# Sequence changes in a nanobody against a DUF4382 domain-containing protein

The target is a DUF4382 domain-containing protein from Algoriphagus; the sequence shown may be a single domain of it.

Target sequence: MLLLACSAVAWSCNEFDSSPKALVNVLLIDAPAQWDSVIVEIQGIELEFVPNGREGEIQKIFLPYEPGDKQVDVSQLVGGTALPVARSEMQLGQITGITLRLGPGNSLFLDEDRYPLELPGGKTDYFQALDIDLESGISYDLVLDFDLEKSIQVTSPNPLILDFNPTISAYSGIGRGDLTGTTSPTDLRPVIYAIRNVDSVSTHVNTSGNFLFRLDPGNYTIYIDPKDIEYSDTLFNVEIKTGKTTPLDRITLTKK

Starting nanobody: QVQLAESGGGLVQAGGSLRLSCAASGRTFRTLLMGWFRQAPGKERDFVAGIMLPKDFSYYADSVKGRFTITRDNYKNTLYLQMDSLKPEDTAVYYCKGIFIHDEYDGELTVWGQGTLVTVSS

Backbone model:
């Protein structure tokens, strides 16, 4: 009699693992450059994780990038476009680091010519420290920002010679604010800089002229370089607040 | 390929003045940002003053507003920090920082100087 009631209740409790869990999504984004395309070979993501109650026991969890073609055009990941590169359901605990693992098949295209991008010293692993506490019932978006503006340096323009030094940042969306905007005309490829205290992050617009920043809260100067000598640059200030989207009115770039 | 060299540090009495210089040399990129940071003993490196060169816009940490003035000489490619009404709490190693961008190709380069010591005695 009592066993039947306990069995019914116990069985409904076991249909989903009753252990608290969090969903972690890893998203790749980029601050694009004026290259035709930049192809990066992505092998996967490694997370460093410390489960609750296991402090000092770092687990490394490798999440392979599973699409059949591991070659990704990272120069198109702009204007709010992000590439999901990994997803994991995790026990509660702390994520203490993330590593982007690259393969050797990296290249840049300009005017239909291909330029190989050699990893410096053959280094494949690009680690970023994190401090993210996983709570039950929350979905976490971890962002890897592959900064092309900082990752690719021209050392000679004729012949074109490039240094490739992958520059990655990583963050959770929690505690940040978004800055969104649109530039016109859409046939320009401006670079937008968010500047604070002689620090900058940059992005480009997508083909519709849209851009997105995810920034720590604070006051920023936004500088827009039109990358066209016939057009004037633009500068203005904005305040970013945690958990809020700050939408800008359309920014029309004007001829000098 | 850009190098920054600071000069002008030294010992000064409280209430005195110093002028720091930061000379940029090497292959030319267009300057986006230049500025000054400082690091007091046992503390993190803190922002002091910056200038955004495309628009010649200067900005300052609250602790130095009205006392410090950042300027530049584009002809000599040199950044200056005029420090007036110096206080003992201004004692630090002062670092020049520059952010440079390429006119023709995308590319952003961050460069730090080696630092110059400023000591303000009471």
């Amino acid at each position: 009699m009592l066993l039947l009631a306990c069995s019914a209740v116990a069985w409904s409790c076991n249909e989903f693992d009753s252990s608290p869990k969090a969903l972690v999504n890893v998203l790749l984004i980029d601050a694009p450059a004026q290259w035709d395309s930049v192809i990066v070979e992505i092998q996967g993501i490694e997370l460093e994780f410390v489960p609750n109650g296991r402090e000092g026991e770092i687990q490394k969890i490798f999440l392979p990038y599973e699409p059949g073609d591991k070659q990704v055009d990272v120069s198109q990941l702009v204007g709010g476009t992000a590439l999901p590169v990994a997803r994991s359901e995790m026990q509660l605990g702390q994520i203490t680091g993330i590593t982007l693992r690259l393969g050797p098949g990296n290249s840049l295209f300009l005017d239909e010519d291909r330029y190989p991008l050699e990893l410096p010293g053959g280094k494949t692993d690009y680690f970023q420290a994190l401090d993210i506490d996983l709570e039950s019932g929350i979905s976490y978006d971890l962002v890897l920002d592959f900064d092309l503006e900082k990752s690719i340096q021209v050392t000679s323009p004729n012949p074109l010679i490039l240094d490739f030094n992958p520059t990655i940042s990583a963050y959770s969306g929690i505690g940040r604010g978004d800055l969104t905007g649109t530039t016109s005309p859409t046939d320009l490829r401006p670079v937008i800089y968010a500047i604070r205290n002689v620090d900058s992050v940059s992005t480009h617009v997508n083909t519709s002229g849209n851009f997105l920043f995810r920034l720590d809260p604070g006051n920023y100067t936004i500088y827009i370089d039109p990358k066209d000598i016939e057009y004037s640059d633009t500068l203005f200030n904005v305040e970013i607040k945690t958990g809020k989207t700050t939408p800008l009115d359309r920014i029309t770039l004007t001829k000098k | 390929q850009v190098q920054l060299a600071e000069s002008g540090g030294g010992l000064v009495q409280a209430g005195g003045s110093l002028r720091l210089s930061c000379a940029a040399s090497g292959r030319t990129f267009r300057t986006l940002l230049m500025g000054w940071f400082r690091q007091a003993p046992g503390k993190e490196r803190d922002f002091v003053a910056g200038i955004m060169l495309p628009k010649d816009f200067s900005y300052y940490a609250d602790s130095v507003k009205g006392r410090f003035t950042i300027t530049r000489d584009n002809y000599k490619n040199t950044l200056y920090l005029q420090m007036d009404s110096l206080k003992p709490e201004d004692t630090a190693v002062y670092y020049c920082k520059g952010i440079f961008i390429h006119d023709e190709y995308d590319g952003e380069l961050t460069v730090w100087g080696q630092g110059t010591l400023v000591t303000v005695s009471s």

Every structure and every binding outcome below is a computed estimate, not a measurement, and would need experiments to confirm it. Residues are numbered sequentially along each chain, not by an antibody scheme.

## 1. L32H/K97H/D106E

The first mutant changes one CDR1 and two CDR3 residues of the starting nanobody, which is the first incumbent (the best design so far). L32 lies against the target's Y193, I195 and Y223. K97 forms a salt bridge with D199 and a side-chain H-bond to the backbone of V198. D106 H-bonds to H204 and to the backbone of Q34, close to the like-charged E149.

Per the model, L32H/K97H/D106E probably lowers affinity for the target by a large margin, and the incumbent stays. The mutant has no reliable predicted placement, so its new contacts cannot be read. One likely factor is polar histidine replacing leucine in a greasy, aromatic patch, but the three replacements are not separated.

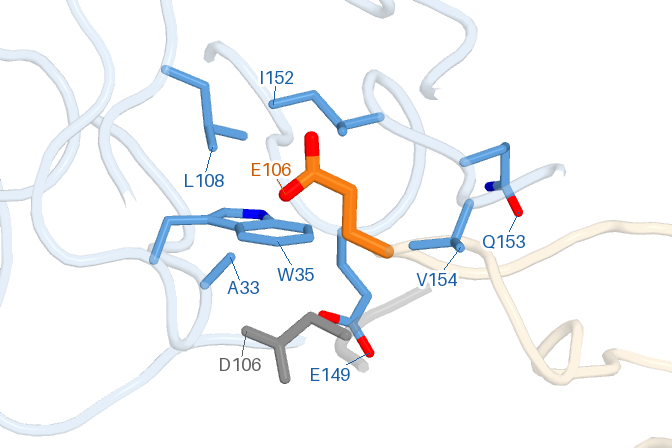
Close-up of D106E laid onto the earlier design's pose, with the old side chain gray, the new one orange and the target's residues, among them W35, E149 and Q153, in blue. These views use one predicted model apiece and draw its polar contacts as dashes; the text goes by what most predictions agree on, which may be fewer bonds.

## 2. F57Y/G107L/E108V

F57 in CDR2 sits at the edge of the interface, near the target's T221. In CDR3, G107 makes a backbone H-bond to E149. E108 does much more: it pairs with E149 backbone to backbone, makes a backbone H-bond to Q153, forms a salt bridge with K150 and H-bonds to S200.

In the F57Y/G107L/E108V mutant, predicted recognition of the target is poorer than in the incumbent, which is retained. The model finds no dependable pose. Valine has no charge to offer K150, a plausible part of the loss, though G107L and F57Y could also contribute.

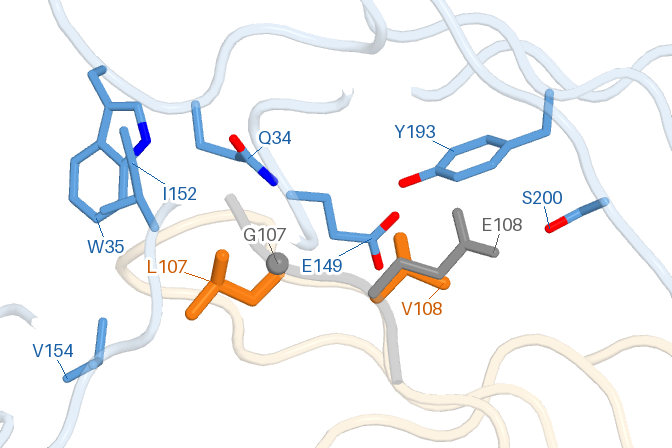
Close-up of E108V and G107L, with the target's E149, I152 and S200 among the residues drawn.

## 3. G35N/I99L/D106N

G35, at the end of CDR1, just reaches the target's V198. I99 in CDR3 lies against D199, and D106 has the H-bonds to H204 and Q34 described above.

Binding to the target is what is examined for G35N/I99L/D106N, and the computed result is a loss relative to the incumbent, which stays in place. Again the model cannot place the mutant with confidence. Asparagine is close to aspartate in size but carries no charge, so the missing charge at 106 may matter; the contacts alone cannot show it.

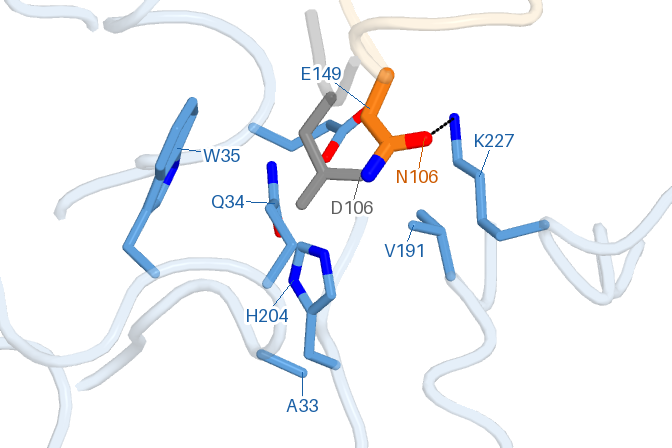
Close-up of D106N, with the target's Q34, E149, H204 and K227 among the residues drawn.

## 4. I99V/G107T/T110D

All three replacements fall in CDR3. I99 rests against the target's D199, G107 makes its backbone H-bond to E149, and T110 has no steady contact with the target.

Per the model, I99V/G107T/T110D probably boosts affinity for the target, and by a large margin. All three replacements carry forward in the new incumbent. V99 now meets V198, T107 reaches W35 and I152, and D110 forms a salt bridge with K150. Nearby, D106 gains a salt bridge with K227 but gives up its H-bond to the backbone of Q34. The new opposite-charge pair at 110 is a reasonable partial explanation, but the gain belongs to the group.

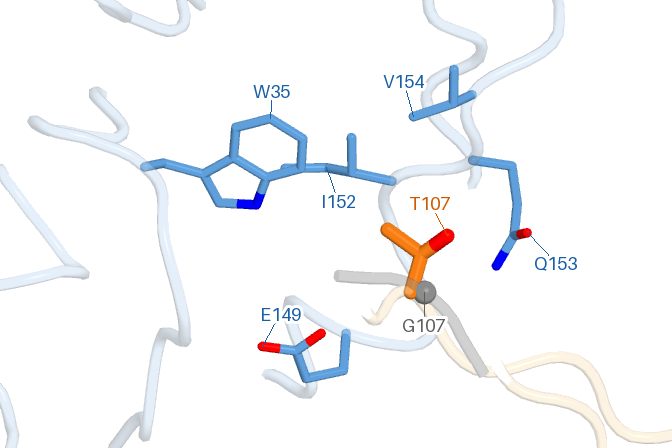
Close-up of G107T, with the target's W35, E149 and I152 among the residues drawn.

## 5. L33V/I101L/Y105P

L33 in CDR1 contacts the target's I195 and V198. In CDR3, I101 sits against Y193, while Y105 covers Q34, W35, V154, P157 and L160 and makes a backbone H-bond to Q34.

In the L33V/I101L/Y105P mutant, modelled recognition of the target is poorer than in the incumbent, which is kept. V33 and L101 hold the same neighbors as before, but P105 keeps only V154. Proline has no aromatic ring to spread over this patch, which probably accounts for some of the loss. K55 also loses its salt bridge with D233, and Y59 its contacts with N197.

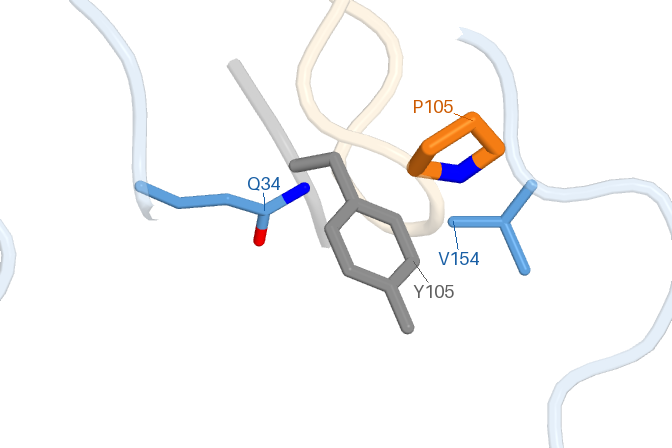
Close-up of Y105P, with the old binder laid onto the new pose and the target's Q34 and V154 drawn.

## 6. F29S/L33M/D110V

F29 in CDR1 has no steady contact with the target. L33 meets I195 and V198, and D110 in CDR3 holds the salt bridge with K150.

Binding to the target is what is examined for F29S/L33M/D110V, and the predicted result is a large loss relative to the incumbent, which remains. M33 actually touches more of the target, adding D199 and S200, and S29 is as idle as F29. V110, being uncharged, cannot keep the salt bridge with K150, the clearest candidate for the drop. V99 and H102 also lose their contacts with V198 and V154.

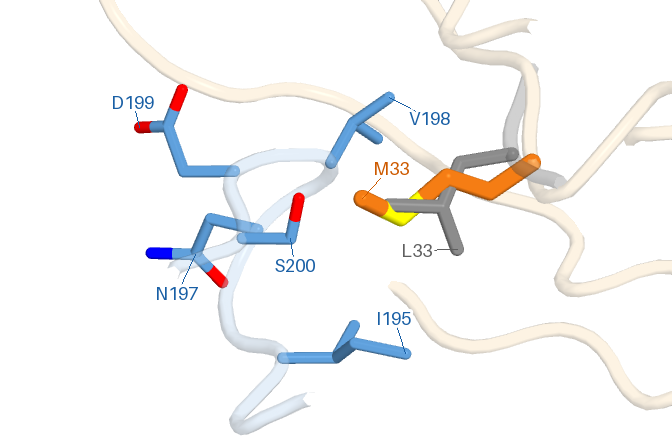
Close-up of L33M, with the target's I195, V198, D199 and S200 among the residues drawn.

## 7. G50S/I101T/E108D

G50 in CDR2 makes only slight contact with the target's V198. I101 rests on Y193, and E108 pairs through its backbone with E149 and Q153 while lying against E149 and K150.

Per the model, G50S/I101T/E108D probably lowers affinity for the target, again by a large margin, so the incumbent stands. The mutant's pose is too uncertain to read. E108D preserves the charge but shortens the side chain, and I101T puts a more polar residue beside Y193; either might hurt, and nothing here tells them apart.

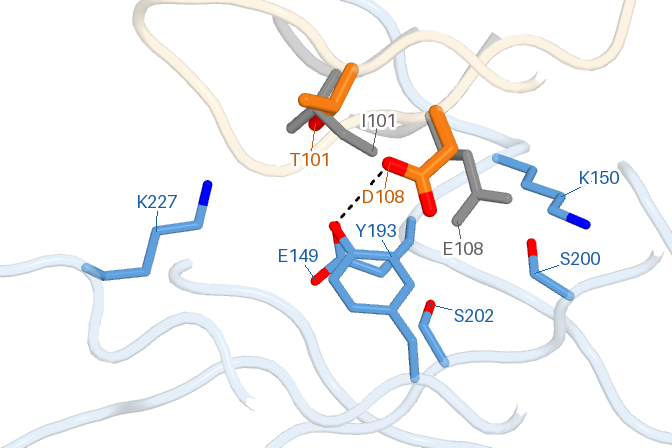
Close-up of E108D and I101T, with the target's E149, K150 and Y193 among the residues drawn.

## 8. K55R/E108L/D110A

K55 in CDR2 forms a salt bridge with the target's D233 and lies along L235. E108 has its backbone pairing with E149 and Q153, and D110 its salt bridge with K150.

In the K55R/E108L/D110A mutant, recognition of the target is predicted to be far poorer than in the incumbent, which is unchanged. R55 reproduces both contacts of K55. L108 turns to Y193, S200 and V201 and loses the backbone H-bonds, while A110 touches nothing steadily. The likely cost lies in losing two acids near K150, not in K55R.

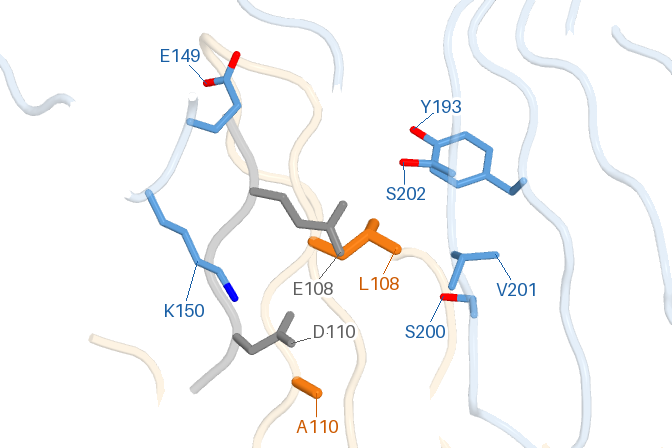
Close-up of E108L and D110A, with the target's K150, Y193 and V201 among the residues drawn.

## 9. M52E/Y59F/I101E

M52 in CDR2 fits among the target's I195, T221, Y223 and L235. Y59, also in CDR2, contacts N197 and H-bonds to its backbone. I101 in CDR3 meets Y193.

Binding to the target is what is examined for M52E/Y59F/I101E, and the computed result is a large loss relative to the incumbent, which holds. No trustworthy pose emerges. Two of the replacements set a negative charge against mostly greasy or aromatic target residues, a likely penalty, and Y59F removes the hydroxyl that can H-bond.

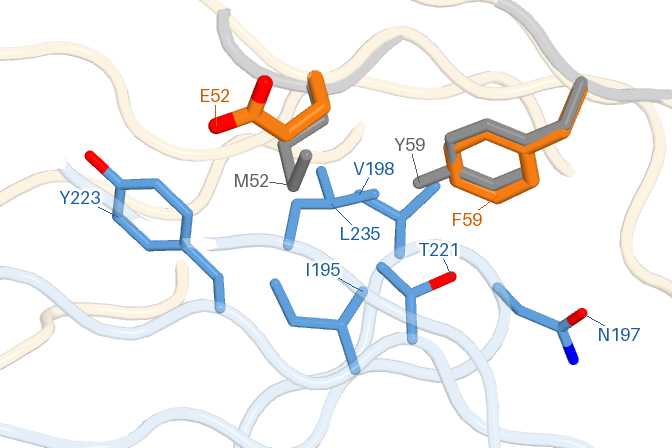
Close-up of M52E and Y59F laid onto the earlier design's pose, with the target's I195, N197, Y223 and L235 among the residues drawn.

## 10. V99Y

This mutant has a single replacement. V99, in CDR3, lies against the target's V198.

Per the model, V99Y probably lowers affinity for the target, by a large margin, and the incumbent keeps its valine. With no other change present, the loss belongs to this replacement. The model offers no settled pose, but tyrosine is much bulkier than valine, and the space beside V198 may not admit it.

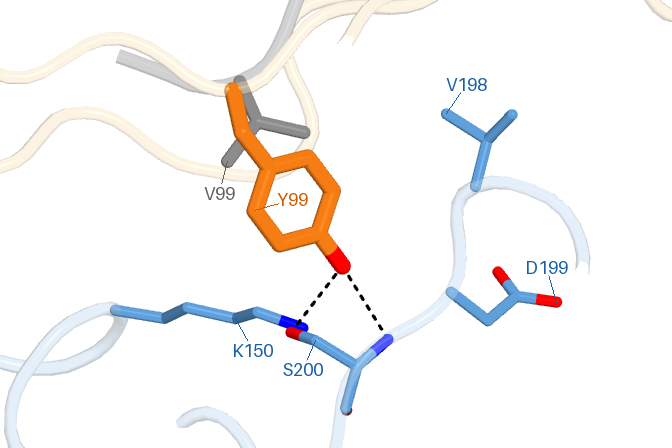
Close-up of V99Y, with the target's K150, V198, D199 and S200 drawn.

## 11. F29S/K55F/D110Y

F29 remains without a steady partner on the target. K55 bridges to D233 and lies along L235, and D110 bridges to K150.

In the F29S/K55F/D110Y mutant, predicted recognition of the target is far poorer than in the incumbent, which is retained. F55 rests on Y223 and L235, and Y110 H-bonds to the backbone of S200. Both replacements therefore find contacts, but each gives up a salt bridge, which probably outweighs them. E108 also loses its backbone pairing with E149.

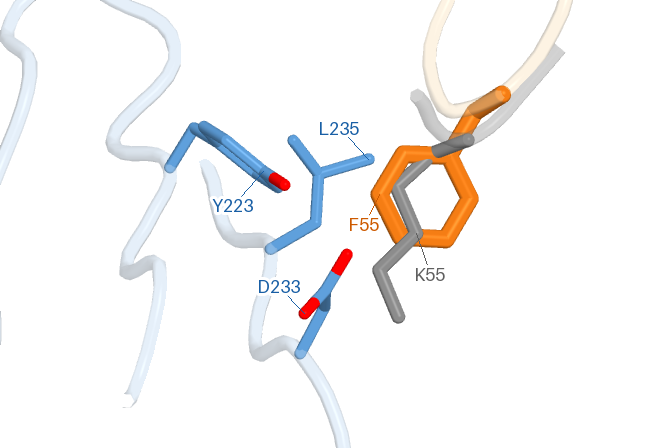
Close-up of K55F, with the target's Y223, D233 and L235 drawn.

## 12. L32R

Only CDR1 changes here. L32 sits against the target's Y193, I195 and Y223.

Binding to the target is what is examined for L32R, and the modelled result is a large loss relative to the incumbent, which keeps L32. The loss is this replacement's own. No pose is reliable enough to show where R32 goes; most likely a charged side chain is a poor substitute for leucine among these residues.

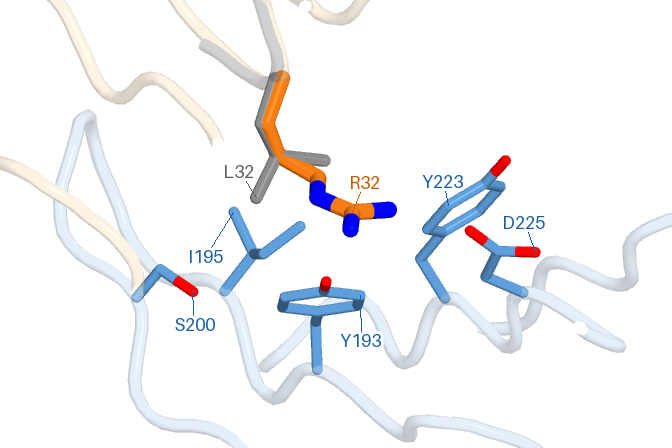
Close-up of L32R laid onto the earlier design's pose, with the target's Y193, I195, Y223 and D225 among the residues drawn.

## 13. L32D/M52L/E108L

L32 and M52 both serve the greasy patch around the target's I195 and Y223, and E108 pairs through its backbone with E149 and Q153.

Per the model, L32D/M52L/E108L probably lowers affinity for the target by a large margin, and the incumbent stays. The nanobody shifts on the target. D32 gains a salt bridge with K150 and an H-bond to S200, L52 stays with Y193, I195 and Y223, and L108 ends up against T167. Meanwhile R30 loses its salt bridge with D225. The new charge pair evidently does not compensate in the model, though the shift blurs the contribution of each replacement.

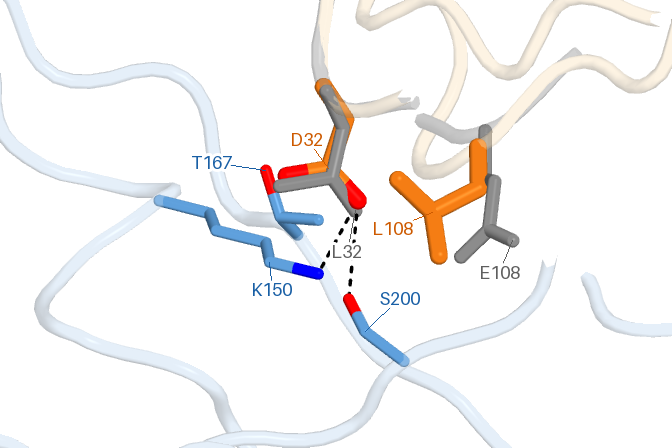
Close-up of E108L and L32D, with the old binder laid onto the new pose and the target's K150, T167 and S200 drawn.

## 14. F29Y

F29, in CDR1, still has no steady contact with the target, and it is the only residue replaced.

In the F29Y mutant, recognition of the target is predicted to be improved over the incumbent, and Y29 carries forward. Its side chain H-bonds to the backbone of V154, and D103 gains a backbone H-bond to K227. Tyrosine is essentially phenylalanine plus a hydroxyl, so the added polar group is the likely source of the gain.

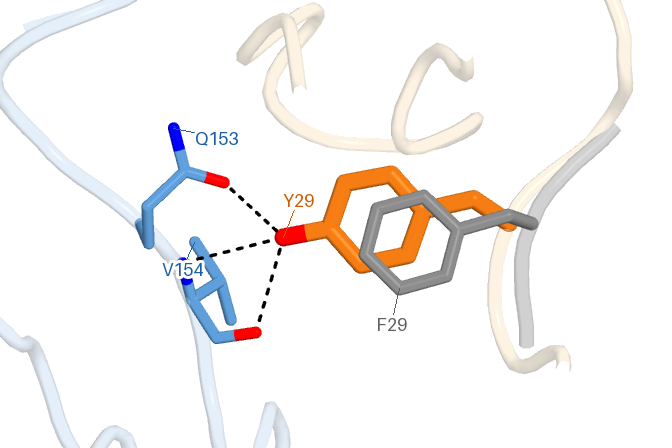
Close-up of F29Y, with the target's Q153 and V154 drawn.

## 15. R30K/L32V/H102L

R30 in CDR1 forms a salt bridge with the target's D225 and H-bonds to Y193, with the like-charged K227 close by. L32 contacts Y193 and Y223, and H102 in CDR3 lies against V154.

Binding to the target is what is examined for R30K/L32V/H102L, and the computed result is a large loss relative to the incumbent, which stays. These are fairly conservative replacements: lysine keeps the positive charge, and valine is still greasy, though smaller. With no dependable pose, the contacts do not explain so large a drop.

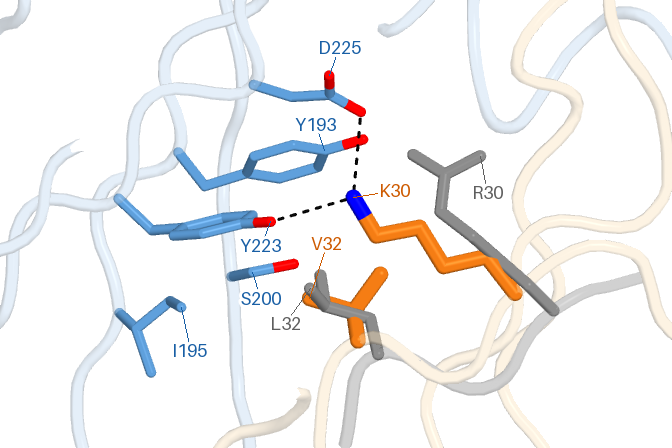
Close-up of L32V and R30K, with the target's Y193, Y223 and D225 among the residues drawn.

## 16. M34H/Y105F/D106E

M34 in CDR1 only grazes the target's V198. Y105 covers W35, V154 and L160. D106 bridges to K227 and H-bonds to Q34 and H204.

Per the model, M34H/Y105F/D106E probably lowers affinity for the target by a large margin, leaving the incumbent in place. F105 keeps its neighbors and adds P157. E106 keeps the K227 salt bridge but loses both H-bonds and comes close to the like-charged D225, a plausible cost of the longer side chain. Y29 also loses its H-bond to V154.

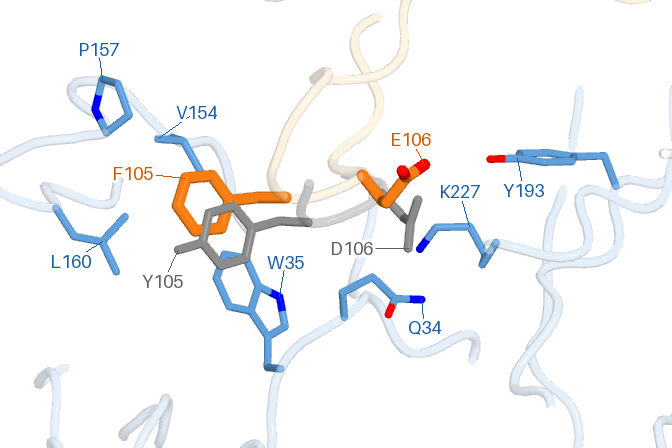
Close-up of Y105F and D106E, with the target's Q34, W35, L160 and K227 among the residues drawn.

## 17. M52I/F57Y/I101V

M52 contacts the target's I195, Y223 and L235. F57, also in CDR2, has no steady partner, and I101 in CDR3 rests on Y193.

In the M52I/F57Y/I101V mutant, modelled recognition of the target is improved over the incumbent, and all three replacements are adopted. I52 keeps I195 and L235 and exchanges Y223 for T221, while V101 stays on Y193. Y57 now contacts L235 and H-bonds to N237, a polar contact that F57 lacks and a likely contributor. E108 trades its K150 salt bridge for an H-bond to S202. The gain is shared, since no replacement is tested alone.

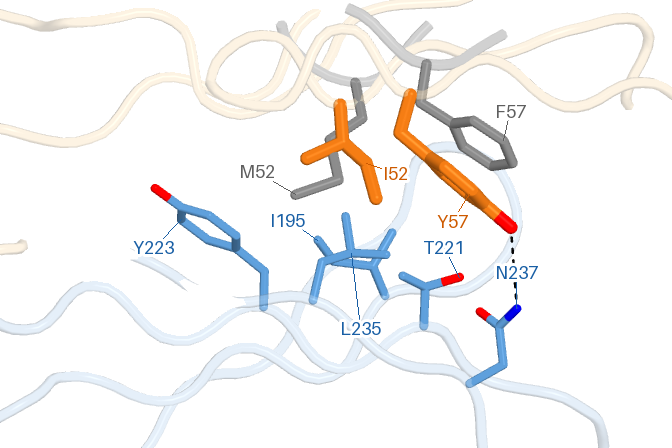
Close-up of M52I and F57Y, with the target's I195, T221, L235 and N237 among the residues drawn.

## The overall best design

The M52I/F57Y/I101V mutant is the best of the series. It differs from the starting nanobody by F29Y, M52I, F57Y, I99V, I101V, G107T and T110D, and is predicted to bind far better.

Final nanobody: QVQLAESGGGLVQAGGSLRLSCAASGRTYRTLLMGWFRQAPGKERDFVAGIILPKDYSYYADSVKGRFTITRDNYKNTLYLQMDSLKPEDTAVYYCKGVFVHDEYDTELDVWGQGTLVTVSS

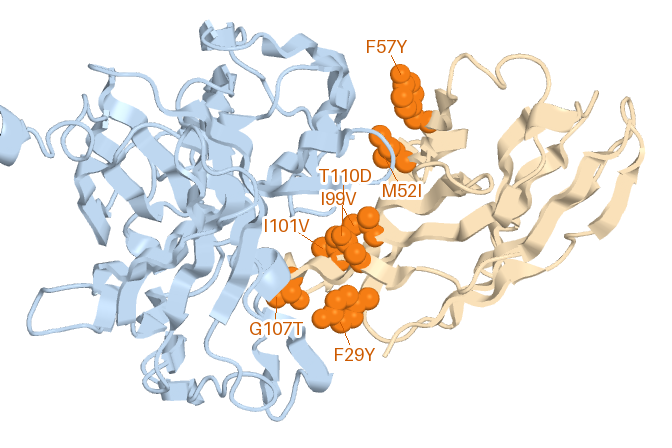
The whole final complex, with the target pale blue, the binder pale orange and the side chains that differ from the start as orange spheres.

## What this target wants from a binder

The predictions favor a greasy center with polar and charged contacts around it. At 32, leucine serves the patch of Y193, I195 and Y223; arginine alone is costly there, and histidine, aspartate and valine appear only in losing groups. Position 52 accepts methionine or isoleucine, and 101 isoleucine or valine, whereas glutamate at both accompanies a large loss. Position 99, beside V198, favors a small greasy residue: valine is part of a gain, and tyrosine alone is a large loss.

Around that center, tyrosine at 29 is the best-supported polar gain, because it is tested alone. Tyrosine at 57 reaches N237, but appears in both a losing and a winning group. An aromatic residue at 105 suits the surface formed by W35, V154 and L160; proline gives most of it up, while the value of tyrosine over phenylalanine remains unsettled.

Charge needs matching. Aspartate at 110 answers K150, and every group that removes it fares far worse. Aspartate at 106 answers K227 and H204, and groups with glutamate or asparagine there all lose. Lysine at 55 pairs with D233, a contact arginine also keeps, and arginine at 30 pairs with D225. Glutamate at 108 is best left alone: valine, aspartate and leucine all occur in losing groups, though never by themselves.

The predictions therefore advise against placing charge in the greasy center, bulk beside V198, or uncharged residues where the target offers K150 or D233.